The target was a type II toxin-antitoxin system PemK/MazF family toxin from Clostridium perfringens. Its site comprised a helical face including Asp112, Met116 and Phe120, strands bearing Val48, Thr50 and Val88, and loops around Arg11 and Asn39. The binder was a 124-residue nanobody, numbered sequentially along its chain. Every structure and binding outcome here was computed, and none was measured.

Target: MARKIDTRFKRGDVLLIDLGQEVKGSEQKGKRPCVVISNNRGNGFSPVLTVLSITSQQKAAIPTHVEIEKSLENGLTYDKSLVLAEQVRTISKERVIRKFGTLSEDDMQKVDKAIMKSLFN

Starting design: DVQLVESGGGLVHPGGSLRLSCAASGRTSSIFLMGWFRQAPGKDREFVAAISWDDGTTYYADSVQGRFTISRDNDKNSVYLQMNSLKPEDTAVYYCAAISAARLLSPRGLLGYWGRGTQVTVSS

Here is the predicted structure of the unmutated complex.
Amino acid sequence: MARKIDTRFKRGDVLLIDLGQEVKGSEQKGKRPCVVISNNRGNGFSPVLTVLSITSQQKAAIPTHVEIEKSLENGLTYDKSLVLAEQVRTISKERVIRKFGTLSEDDMQKVDKAIMKSLFN
Amino acid sequence: DVQLVESGGGLVHPGGSLRLSCAASGRTSSIFLMGWFRQAPGKDREFVAAISWDDGTTYYADSVQGRFTISRDNDKNSVYLQMNSLKPEDTAVYYCAAISAARLLSPRGLLGYWGRGTQVTVSS
């Protein structure tokens, strides 16, 4: 029986995800917007997604924090939000509550640079 | 595991060109970024260029913008760095890098991989 490709999620999608209440250190918890960073082959065939947390809280300006503005395309509701490239989670697709939208190409470029900074310095 | 093998380095005169290649093998299905870093003697390692796996979006350091071009070959699981108008300041060991999403069982969400590096020397 051929496997079906799951087309619900793609890289750059902004999803509301239930991260749960158990956290380590300064990790984000609860129901939060997150951006998908796993590649689209994995997004189509894997039961999991790899995501970065998004917050509307003010945080220290460091290279792994990417400021994004709300837009119709991304579906975020606060004027300014931060993508936290150091707050990486691999989560089950069952934790996804709904989709807000998708980050612009420009914002995803900033996120990709922050991911490289977080992993390689 | 992902293995990265670089090739294409060498000695070239200023103004010359080189093309670096990096072939990825192993568990490559979760890679979402590939790119190049470099390290000159006595200096910190610095970013050169990267390419997004899914859409081919490219990123360049300011110092190489307009002179270097990164590209990807869909069939060969490979990335390339075309380096034109080379300057002595481009002399360095060039490292291929890849970033993949970790599986659920990993203690980290991302995995970074490096090649062994290839020497580029630009000299009169």

## Candidate 1

With leucine in place of Phe32 (CDR1) and phenylalanine in place of Ser52 (CDR2), the binder was predicted to bind less strongly. Leu32 traded the target's Arg11, Asn39 and Ile115 for Ile37 and Ser38. Phe52 packed against target Arg11, Asp112 and Met116, but binder Leu33, Ala50 and Thr57 lost their contacts, suggesting crowding.

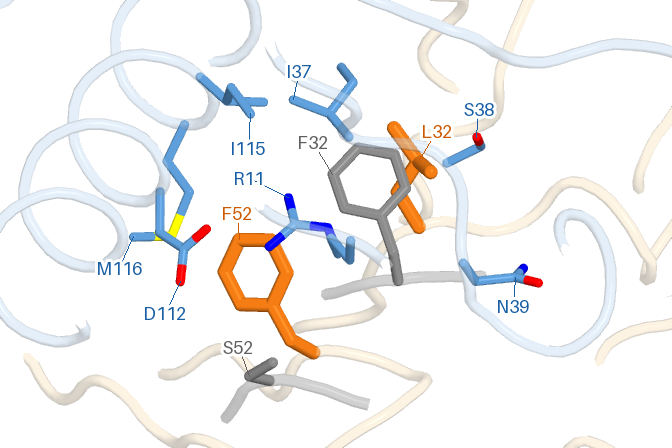
Leucine at 32 and phenylalanine at 52 (orange, with old side chains gray) beside target Arg11, Asn39 and Asp112 (blue). Here and below, any dashes link polar atoms that lie close in one sampled model; the text follows the consensus of the predictions, so the two can differ.

## Candidate 2

Glutamine in place of Phe32 and isoleucine in place of Ala50 (CDR2) gave a modelled complex likely far looser than the working design's. Gln32 hydrogen-bonded to the target's Asn39 backbone but left Arg11 and Ile115. Ile50 reached target Asp112 as well as Met116, while binder Phe47 lost Met116. Lost hydrophobic cover or added bulk could have been responsible.

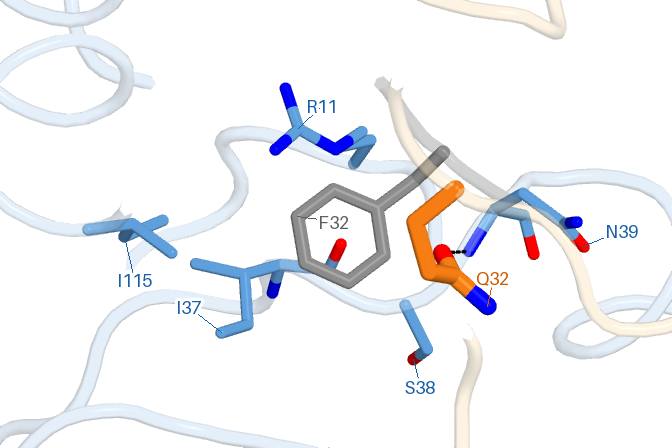
Glutamine in place of Phe32, with target Arg11, Asn39 and Ile115.

## Candidate 3

With tyrosine in place of both Ile99 and Leu104 (CDR3), the prediction left the working design much the better binder. Ile99 had nestled against the target's Ile115, Met116, Leu119 and Phe120, whereas Tyr99 kept only Leu119. Position 104 still only grazed target Thr90, so a poor fit at 99 seemed the likelier cause.

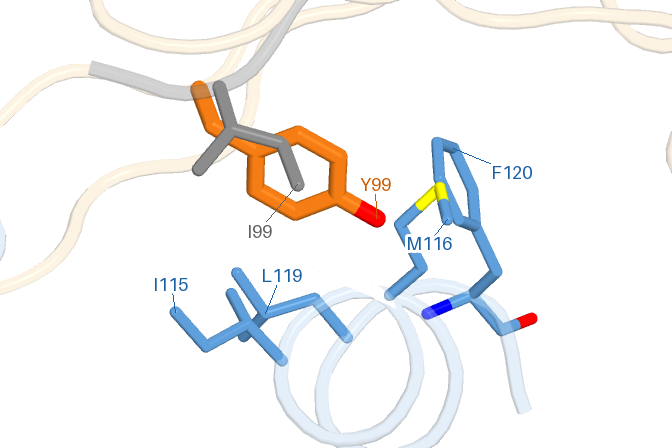
Tyrosine in place of Ile99, with target Ile115, Met116, Leu119 and Phe120.

## Candidate 4

The binder carrying tryptophan in place of Ala50 and phenylalanine in place of Ile99 showed a large loss of predicted affinity. It could not be placed reliably, so its contacts were unknown. Both original residues had touched the target's Met116, where two large rings may have lacked room.

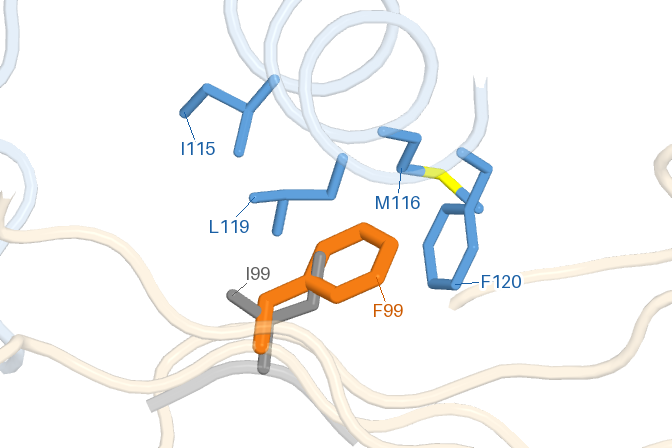
Phenylalanine in place of Ile99, with target Ile115, Met116, Leu119 and Phe120.

## Candidate 5

In the model, lysine in place of Tyr59 (CDR2) and tyrosine in place of Leu104 appeared to leave the binder far worse at binding. Tyr59 had lain against the target's Gln109 and Asp112, hydrogen-bonding to the latter. Lys59 met only target Lys113, so its positive charge found no acidic partner. Tyr104 remained peripheral.

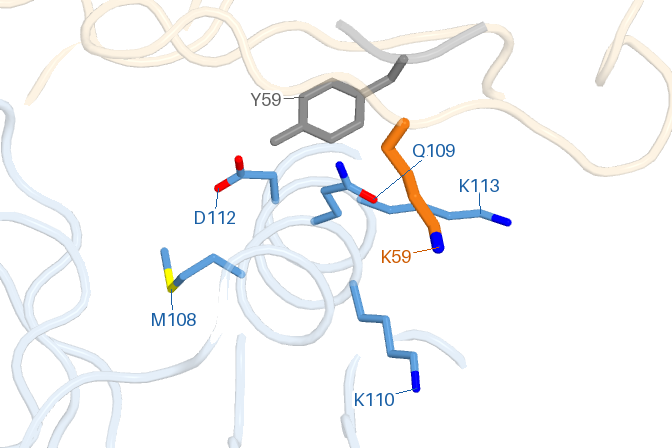
Lysine in place of Tyr59, with target Gln109, Asp112 and Lys113.

## Candidate 6

Bearing glycine in place of Asp54 (CDR2) and lysine in place of Leu104, the binder was expected to bind much less strongly. Asp54 had contacted the target's Asn39 and hydrogen-bonded to both the backbone and side chain of Asn40. Glycine lost these bonds, probably the main cost, since Lys104 hardly met the target.

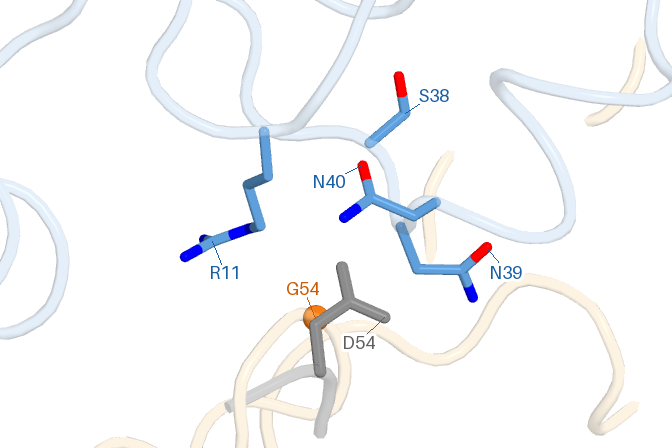
Glycine in place of Asp54, with target Asn39 and Asn40.

## Candidate 7

Aspartate in place of Ser29 (CDR1) and alanine in place of Gly109 (CDR3) gave a modelled complex likely tighter than the working design's. Asp29 preserved the backbone hydrogen bond to the target's Asn39. Ala109 packed against target Val88 and Arg89 where glycine had only skimmed the surface, perhaps filling a small gap. Both mutations entered the working design, their contributions unseparated.

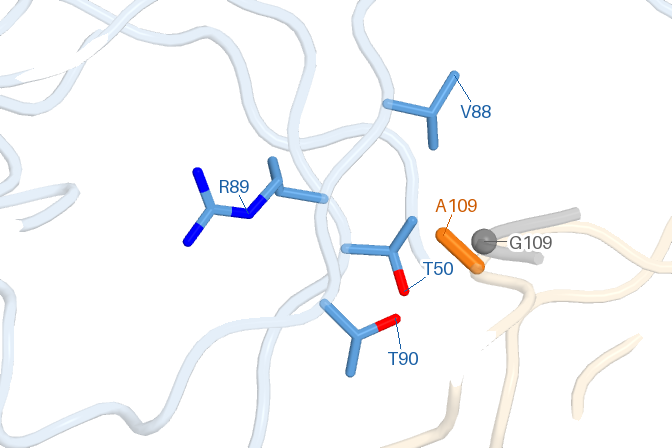
Alanine in place of Gly109, with target Val88, Arg89 and Thr90.

## Candidate 8

With asparagine in place of Ser52 and serine in place of Asp55 (CDR2), the working design remained the better predicted binder. Asn52 gained a hydrogen bond to the target's Asp112, but binder Asp54 lost one to Asn40. Neither residue at 55 made lasting contact, so the contacts did not clearly explain the decline.

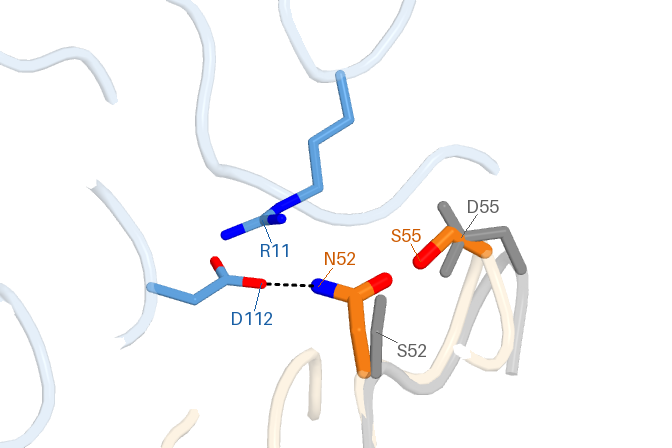
Asparagine at 52 and serine at 55, with target Arg11 and Asp112.

## Candidate 9

The binder carrying isoleucine in place of Leu33 (CDR1) and serine in place of Thr57 (CDR2) showed a loss of computed affinity. Ile33 kept the target's Asp112 and added Met116. Ser57, lacking threonine's methyl group, largely let go of target Gln109, which may have outweighed that addition.

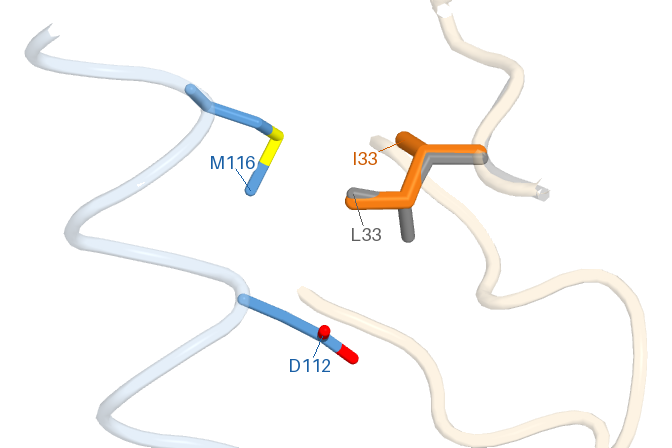
Isoleucine in place of Leu33, with target Asp112 and Met116.

## Candidate 10

In the model, isoleucine in place of Phe32 and asparagine in place of Ser52 appeared to leave the binder better at binding. Ile32 sat against the target's Ser38 and Asn39, giving up Arg11 and Ile115, and the binder's Ala102 backbone gained a hydrogen bond to target Thr50. Asn52 made the same exchange of bonds as in candidate 8, so the different outcome plausibly came from adding Ile32 or retaining Asp55. Both mutations joined the working design.

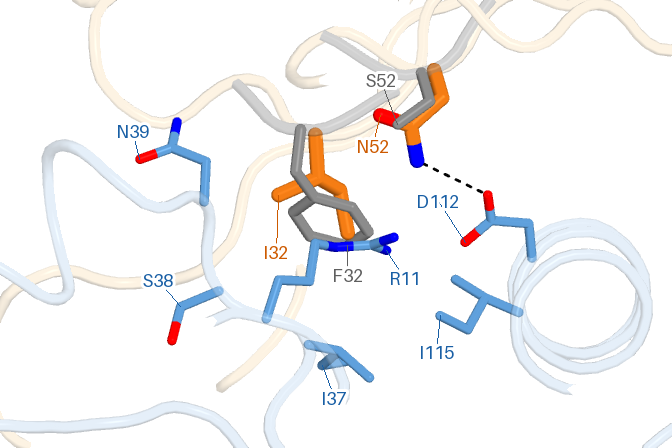
Isoleucine at 32 and asparagine at 52, with target Ser38, Asn39 and Asp112.

## Candidate 11

Bearing proline in place of Leu105 and valine in place of Tyr113 (both CDR3), the binder was predicted to bind about as strongly. Pro105 kept the target's Val48 but released Thr90 and Ile91. CDR3 backbone hydrogen bonds moved from target Ser46 and Thr50 to Thr90, perhaps compensating. Position 113 still only brushed target Phe120. Neither mutation was kept.

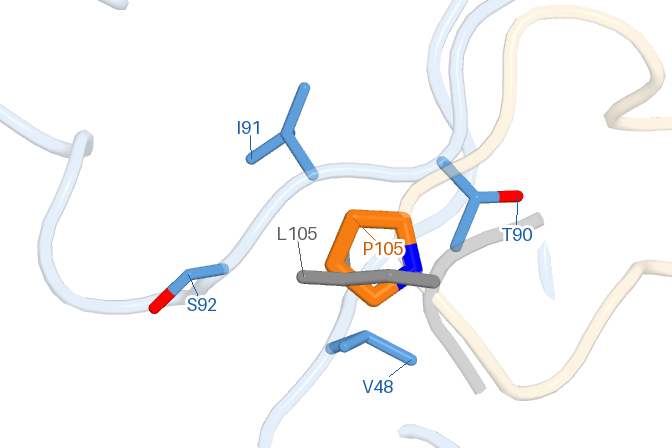
Proline in place of Leu105, with target Val48, Thr90 and Ile91.

## Candidate 12

Glycine in place of Ile31 (CDR1) and leucine in place of Ile32 gave a modelled complex likely looser than the working design's. Gly31 retained the backbone bond to the target's Asn39, and Leu32 added Ile37. However, CDR3 lost its hold on target Ser38, Ser46 and Thr50, suggesting that CDR1 helped position it.

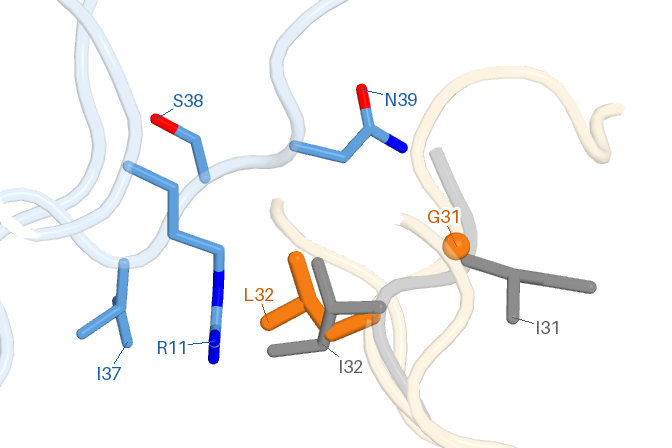
Glycine at 31 and leucine at 32, with target Ile37, Ser38 and Asn39.

## Candidate 13

With serine in place of Arg103 (CDR3) and aspartate in place of Leu104, the working design was roughly matched in predicted binding. Neither new residue held contact, and the binder's backbone bonds to target Ser46 and Thr50 disappeared, so those bonds seemed dispensable here. The working design stayed unchanged.

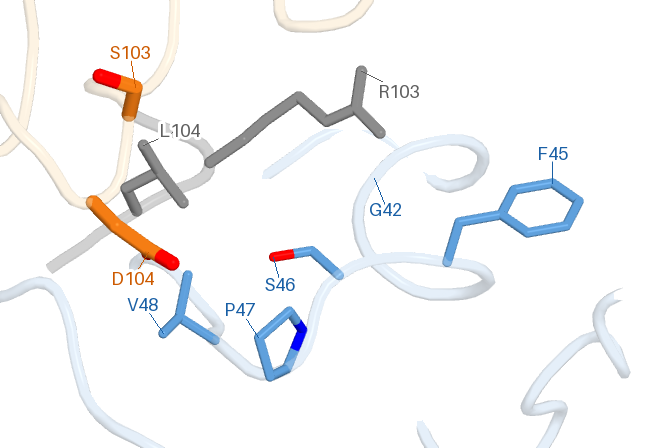
Serine at 103 and aspartate at 104, with target Ser46 and Val48.

## Candidate 14

The binder carrying tyrosine in place of Leu33 and histidine in place of Tyr113 showed a steep loss of predicted affinity. Tyr33 hydrogen-bonded to the target's Arg11 and Asp112 and reached Ile115, but binder Ile31 and Ile32 lost Asn39, and Ile99 lost Ile115. The ring may have displaced these neighbors. His113 gave up only a faint contact with target Phe120.

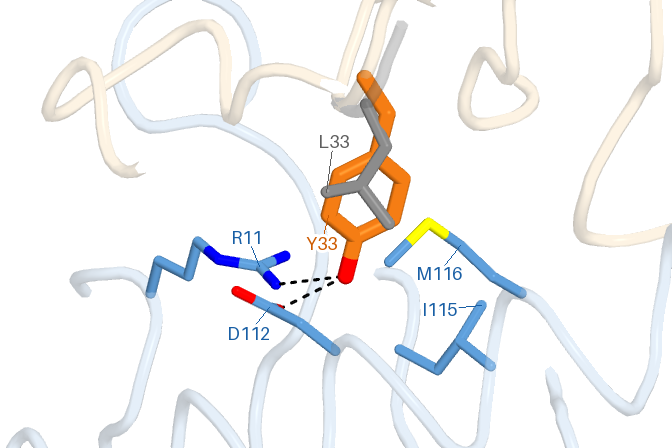
Tyrosine in place of Leu33, with target Arg11, Asp112 and Ile115.

## Candidate 15

In the model, isoleucine in place of Leu33 and leucine in place of Ala109 appeared to leave the binder worse at binding. Ile33 again added the target's Met116. Leu109 lost alanine's close fit against target Val88, Arg89 and Thr90, and other CDR3 contacts fell away, suggesting it was too large.

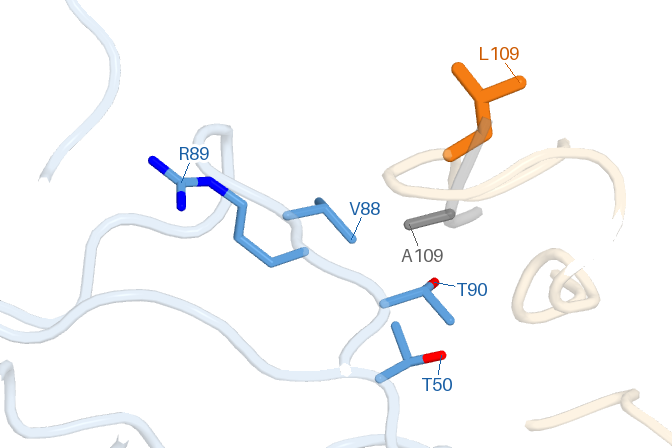
Leucine in place of Ala109, with target Val88, Arg89 and Thr90.

## Candidate 16

Bearing valine in place of both Asn52 and Leu110 (CDR3), the binder was expected to bind less strongly. Val52 touched the target's Arg11 but could not hydrogen-bond to Asp112, although binder Asp54 regained its Asn40 bond. The shorter Val110 kept target Val88 and Leu119 but missed Ile37. Either loss could have mattered.

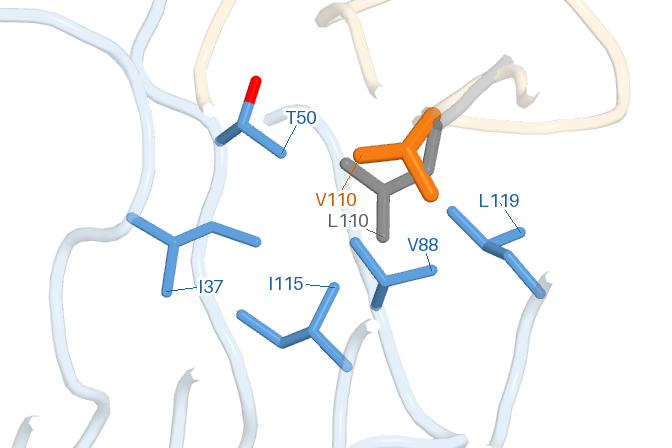
Valine in place of Leu110, with target Ile37, Val88 and Leu119.

## Candidate 17

Arginine in place of Asn52 and proline in place of Leu104 gave a modelled complex likely tighter than the working design's. Arg52 replaced a hydrogen bond with salt bridges to the target's Glu105 and Asp112, which probably outweighed repulsion from target Arg11. Pro104 settled against target Val48, and binder Asp54 recovered its Asn40 bond. Both mutations were kept, though neither was tested alone.

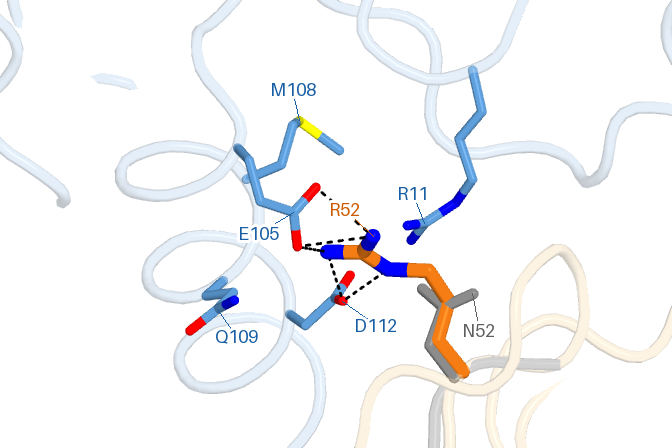
Arginine in place of Asn52, with target Arg11, Glu105 and Asp112.

## What the predictions favored

Candidate 17 was the best overall, with a confidently modelled interface and far stronger predicted binding than the start. It carried Asp29, Ile32, Arg52, Pro104 and Ala109.

Final design: DVQLVESGGGLVHPGGSLRLSCAASGRTDSIILMGWFRQAPGKDREFVAAIRWDDGTTYYADSVQGRFTISRDNDKNSVYLQMNSLKPEDTAVYYCAAISAARPLSPRALLGYWGRGTQVTVSS

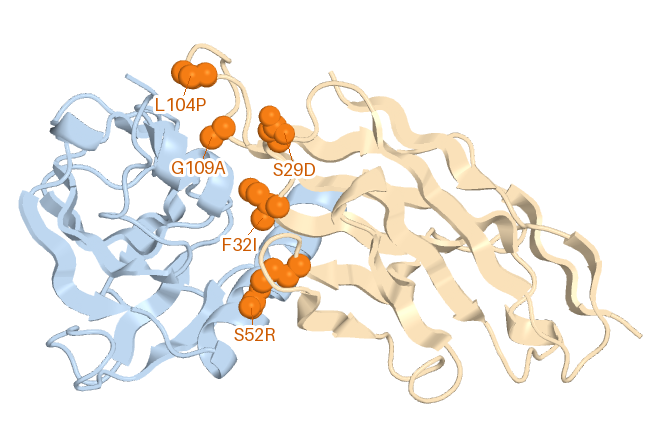
The final complex, with the target pale blue, the binder pale orange and mutated side chains as orange spheres.

Because mutations came in pairs, individual preferences remained inferences. The predictions favored covering the target's Ile115, Met116, Leu119 and Phe120 with binder Ile99, supported by small Ala50 and the framework aromatics Phe37, Phe47 and Trp114. Around target Asp112, they favored Leu33, a hydrogen-bonding Tyr59 and an Arg52 long enough to reach Glu105 too, with Thr57 beside target Gln109.

The target's Ser38 to Asn40 suited CDR1 backbone bonds, a compact Ile32 and a hydrogen-bonding Asp54. Target Val88 suited a small Ala109 beside a full-length Leu110. Binder positions 103 to 105 and 113 looked more tolerant.

The changes to avoid were added bulk at binder positions 33, 50, 99 and 109, leucine or glutamine at 32, hydrophobic residues at 52, and removal of the hydrogen-bonding groups at 54 and 59. New contacts generally did not help predicted binding when neighboring residues lost theirs.